# Tuning a minibinder against an Aureivirga TerB family protein

The target is a TerB family tellurite resistance protein from Aureivirga, possibly just one domain of it.

Target sequence: MSFLNLYESGSHKRKIGHFANIVKLAKLNHPMNDGEIEILKGISKKLDLTNDEYLAIMEDPESFPIEPPISQDDRLERLYNLTHMIFLDRIVTEDERAFLNKIAVGLGFPVEKSEEIAKAAIDFFLNIANLENFKKALKDI

Starting binder, 90 residues: GRVPTPSEQVAIDFIKYMFDRTIREVESEETSLERKIILLEGMFEFAKKYKDLVDGLLSQLLSAVDKVIAESGGNNERLLELREKVKEAQ

The site spans the target's helical stretches Q72 to N81 and E116 to I128, plus loop residues between G108 and K113. The binder meets it with its first two helices. Every structure and binding effect here is a computed estimate, not a measurement. Each candidate is made from the best design so far, the parent.

## Candidate 1

The changes are V to W at position 10 and E to Q at position 45. V10 packs against target F109 and P110, and E45 against target N127.

Introducing the pair sharply decreases predicted affinity. No reliable pose emerges, so neither the added bulk nor the lost charge can be singled out.

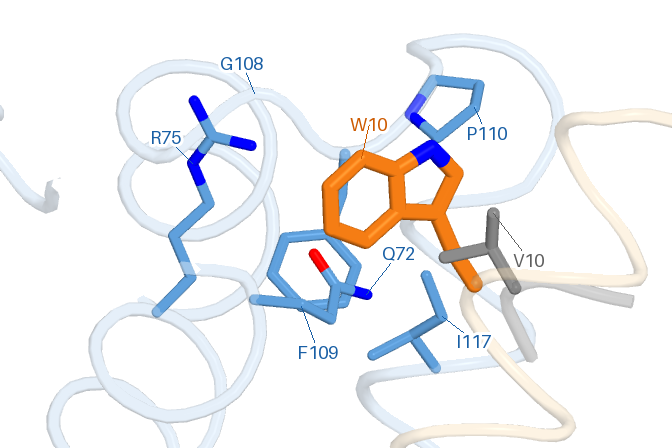
V to W at position 10 near target R75, F109 and P110, with the old side chain gray, the new one orange and target residues blue. Only one of the repeated predictions is pictured each time, with dashes for its possible hydrogen bonds; the text follows the consensus of the predictions, so the two can differ.

## Candidate 2

This takes R to P at position 21 and E to H at position 25. R21 rests on target Y80, while E25 only grazes target S2.

With the parent as baseline, modelled affinity falls steeply and the binder's placement becomes uncertain. Proline may disrupt the first helix, though it is not tested alone.

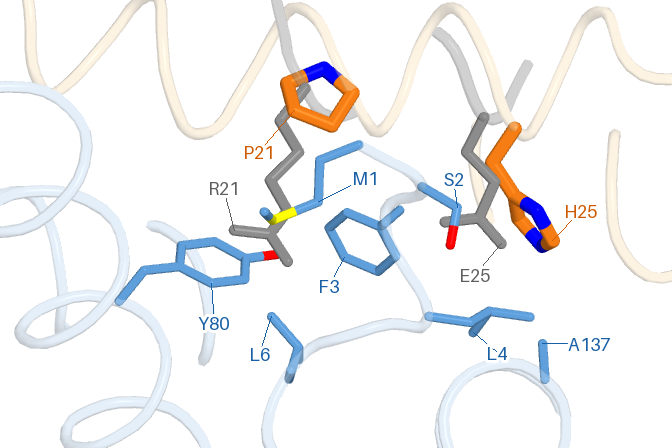
R to P at position 21 and E to H at position 25, with target S2 and Y80.

## Candidate 3

Next come I to L at position 15 and E to I at position 45, where the old residues contact target A120 and N127 respectively.

For this binder, the pair greatly hinders predicted binding. Without a dependable pose the cause stays open, although even leucine differs from isoleucine in shape.

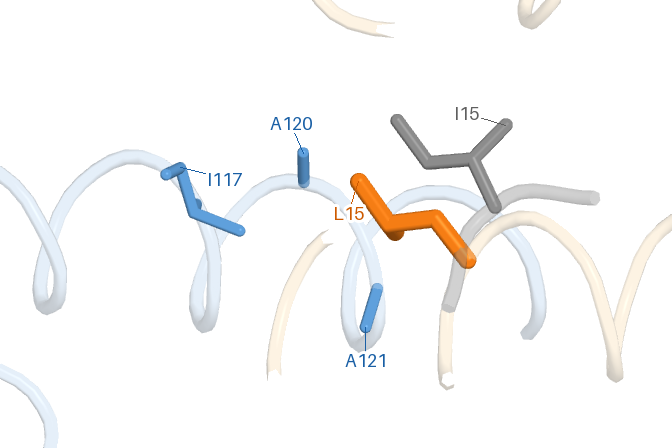
I to L at position 15 beside target I117, A120 and A121.

## Candidate 4

Here Y to R at position 17 and L to M at position 53 are examined. Y17 lies against target L76, E77 and Y80, and L53 brushes target E116.

Computed binding is strongly diminished, with no trustworthy pose. Arginine may replace the ring's packing poorly, but methionine could also contribute.

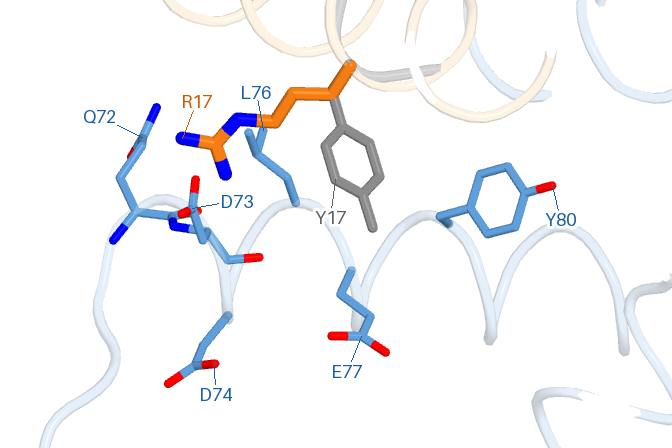
Y to R at position 17, overlaid on the parent's pose, near target L76, E77 and Y80.

## Candidate 5

The changes are Y to F at position 17 and I to Y at position 38. Y17 covers target L76, E77 and Y80, while I38 meets target N133 and K136.

Owing to the pair, the modelled complex weakens, and its arrangement is uncertain. Either the missing hydroxyl at 17 or the larger residue at 38 could be responsible.

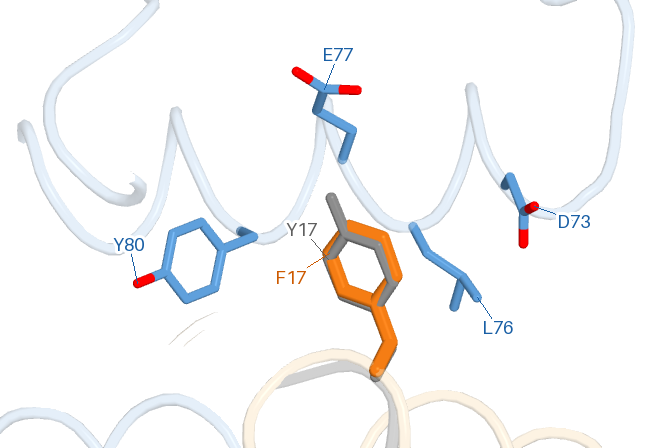
Y to F at position 17 with target L76, E77 and Y80.

## Candidate 6

This combines L to F at position 39 with Y to I at position 50. L39 scarcely reaches target I128. Y50 packs on target A120 and D123 and hydrogen-bonds to D123.

Introducing both greatly decreases expected affinity, leaving no reliable pose. Isoleucine cannot make that hydrogen bond, a plausible but unisolated cause.

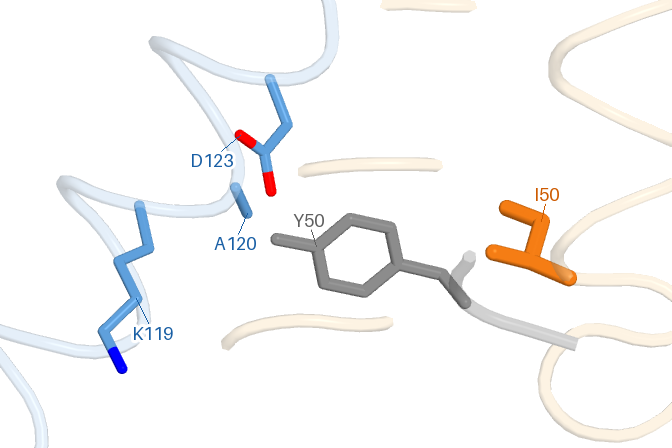
Y to I at position 50 near target A120 and D123.

## Candidate 7

Now we have S to A at position 7 and L to K at position 53. S7 touches target P110, E112 and K113, hydrogen-bonding to E112, while L53 skims target E116.

Relative to the parent, predicted affinity rises, and both changes carry forward. A7 still packs on target P110 and E112, and K53 forms a salt bridge with target E116. The charge pairing and alanine's helix preference may outweigh the lost hydrogen bond, though their shares are unknown. Binder E45 also loses contact with target N127.

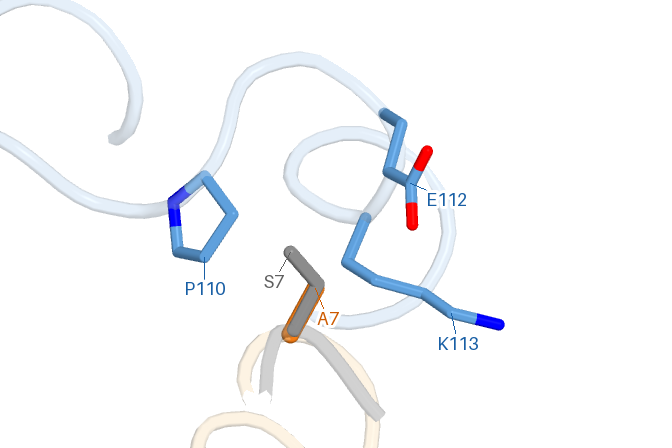
S to A at position 7 against target P110, E112 and K113.

## Candidate 8

The changes are E to P at position 29, in a loop, and E to R at position 84, in the fourth helix. Neither old residue steadily contacts the target.

For this binder, the pair is predicted to be roughly binding-neutral, so the parent stays. The new residues also make no steady contact, which probably explains the tolerance.

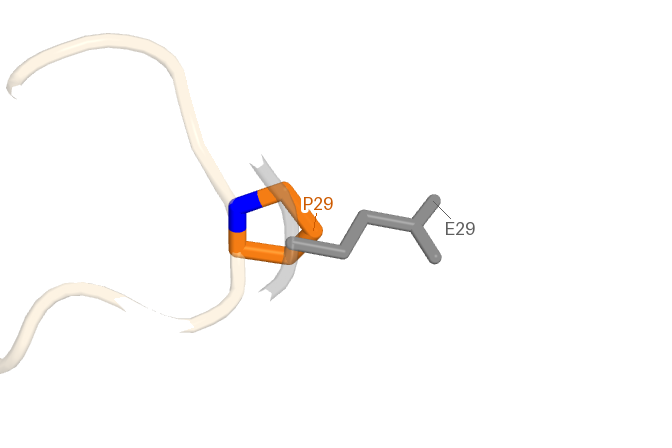
E to P at position 29, with no target residue near enough to draw.

## Candidate 9

Here V to W at position 10 is examined alone. V10 sits on target F109 and P110.

Predicted binding is greatly diminished. W10 keeps both contacts and adds target Q72 and R75, so the contacts do not explain the loss. Touching more of the target is no guarantee of a better design.

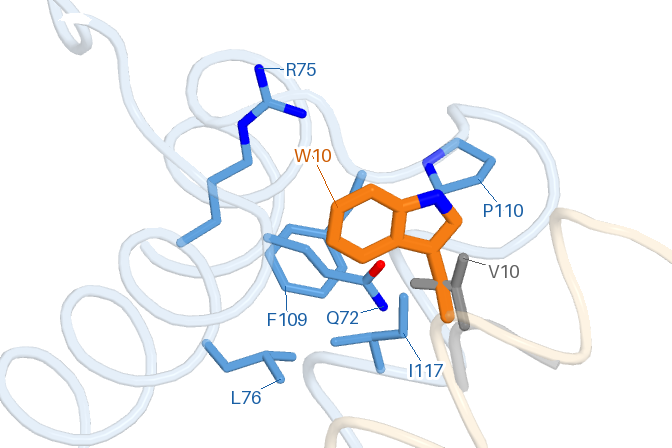
V to W at position 10 among target Q72, R75, F109 and P110.

## Candidate 10

This pairs F to L at position 19 with I to L at position 38. F19 lightly touches target F124, and in this parent I38 packs on target L131, E132 and K135.

With these changes, the computed complex weakens. L19 still grazes target F124, while L38 keeps only target L131. Reduced packing may be the cost, but the two effects are not separated.

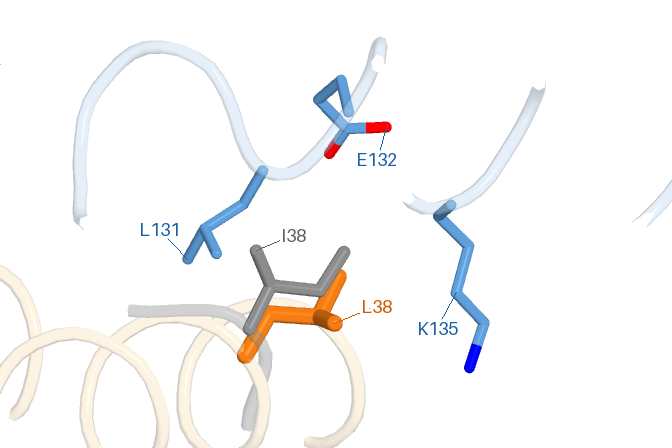
I to L at position 38 near target L131, E132 and K135.

## Candidate 11

The change is L to W at position 39, where leucine now packs on target I128.

Introducing it leaves predicted affinity about unchanged, and it is not kept. W39 contacts the same residue, and binder T22 gains a hydrogen bond to target Y80. The position seems to accommodate bulk without rewarding it.

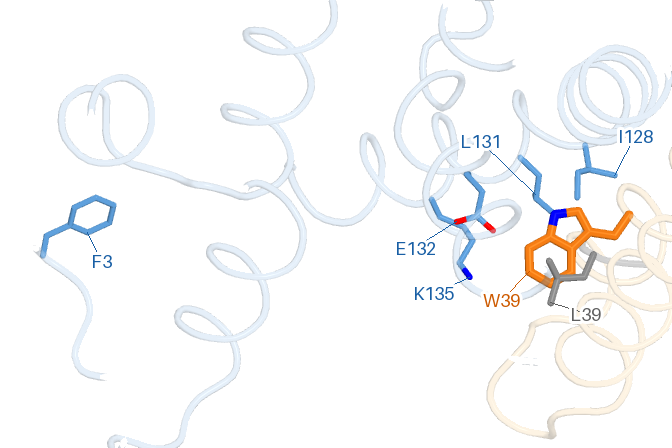
L to W at position 39 beside target I128 and L131.

## Candidate 12

These are K to A at position 49 and Y to T at position 50. K49 forms a salt bridge with target D123 but sits near the like-charged target K119. Y50 packs on target A120 and D123, hydrogen-bonding to the latter.

Against the parent, modelled affinity drops sharply, with no dependable pose. Both replacements of Y50 accompany large predicted losses, suggesting its ring and hydroxyl matter, though neither is tested alone.

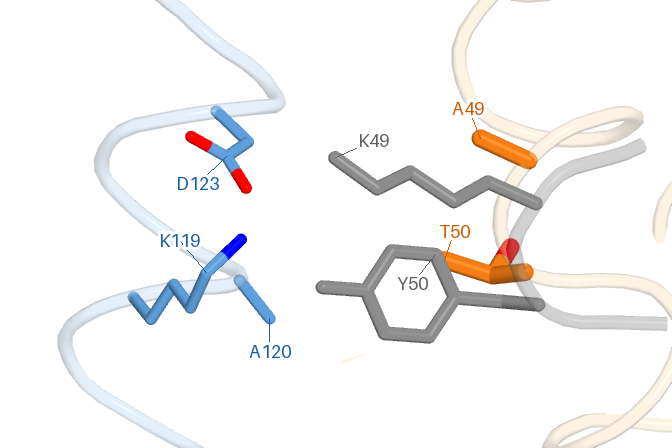
K to A at position 49 and Y to T at position 50, with target K119, A120 and D123.

## Candidate 13

The change is R to K at position 35. In this parent, R35 makes a salt bridge with target E132.

For this binder, the swap is expected to be about binding-neutral, and the parent stays. K35 has no steady target contact, so that peripheral bridge probably contributes little.

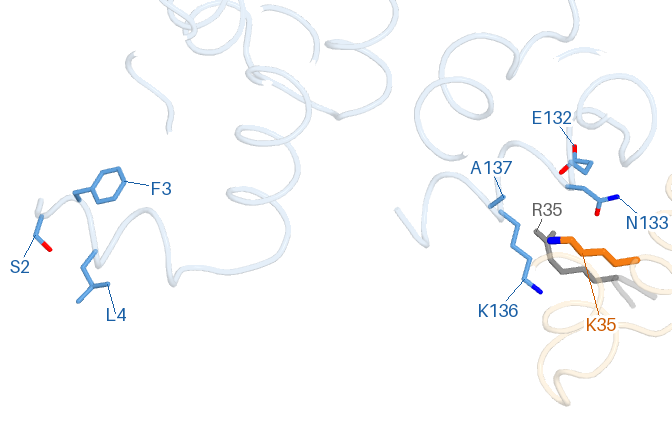
R to K at position 35 near target E132 and K136.

## Candidate 14

Here A to L at position 11 is examined. A11 touches target I117.

Predicted binding is enhanced, and this becomes the parent. L11 packs on both target E116 and I117, probably filling space that alanine leaves open. Elsewhere, binder A7 gains contact with target K113, and binder R21 forms a salt bridge with target E77.

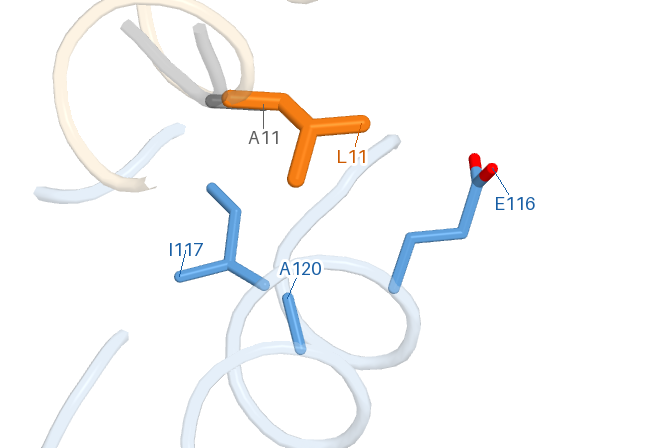
A to L at position 11 with target E116, I117 and A120.

## Candidate 15

The changes are F to A at position 14 and E to R at position 25. F14 nestles among target L76, L79, Y80, I117 and A121, while E25 hardly touches target S2.

Owing to the pair, the modelled complex weakens. A14 only grazes target L76 and I117, R25 brushes target Y80, and binder M18 loses its packing on Y80. An emptied hydrophobic pocket is the likely cause, though the change at 25 may contribute.

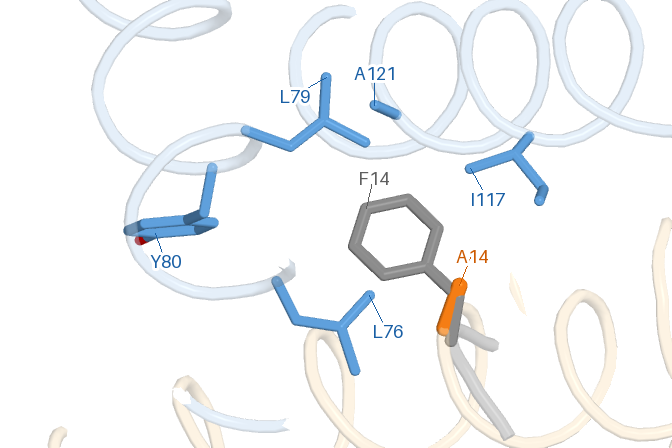
F to A at position 14 among target L76, L79, Y80, I117 and A121.

## Candidate 16

This combines V to W at position 10 with K to S at position 49. V10 contacts target F109 and P110, and K49 pairs with target D123 while lying near target K119.

Introducing both increases predicted affinity, and both are kept. W10 packs on target Q72, R75, L76, F109 and P110. S49 makes no steady contact, removing both the salt bridge and a possible repulsion. Binder R21 gains a hydrogen bond to target N81, and binder L39 packs on target I128.

The same tryptophan fares badly in candidates 1 and 9. L11 or S49 may let it settle differently, or serine may supply the gain itself. These candidates cannot tell us which.

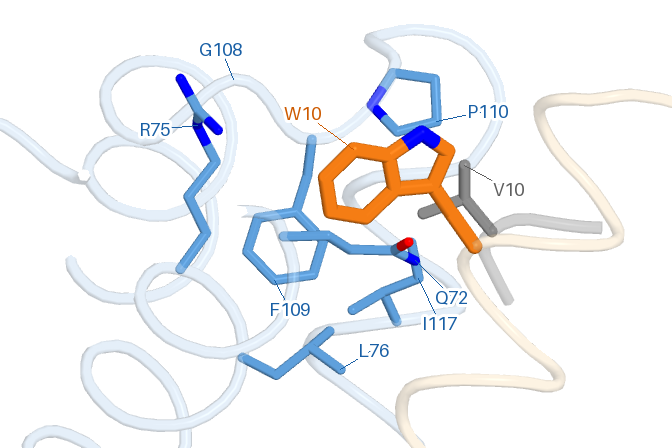
V to W at position 10 with target Q72, R75, L76, F109 and P110.

## The resulting design

Candidate 16 is the overall best, with a confidently modelled interface and much better predicted binding than the start. It carries A7, W10, L11, S49 and K53.

Final sequence: GRVPTPAEQWLIDFIKYMFDRTIREVESEETSLERKIILLEGMFEFAKSYKDKVDGLLSQLLSAVDKVIAESGGNNERLLELREKVKEAQ

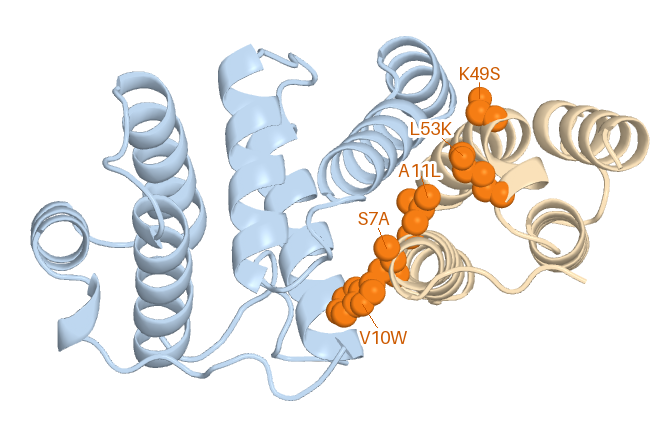
The final complex, with the target pale blue, the binder pale orange and side chains that differ from the start as orange spheres.

## What this target wants

The predictions favor a hydrophobic face on the binder's first helix. F14 fills the pocket around target L76, L79 and I117, Y17 and M18 lie against target Y80, and I15 covers target A120. Leucine at 11, against target I117, is the one gain isolated to a single change. Alanine suffices at 7, while tryptophan at 10 is favored only in the design that also has L11 and S49.

On the second helix, the favored design places aromatic F46 against target F124, Y50 hydrogen-bonded to target D123, and positive K53 opposite target E116. The salt bridges from positions 35 and 49 appear dispensable.

The predictions argue against shrinking F14 or Y50, replacing Y17 or I38, or putting proline at 21, although each warning comes from paired changes. Extra bulk at 39 and the changes at 29 and 84 offer no predicted gain.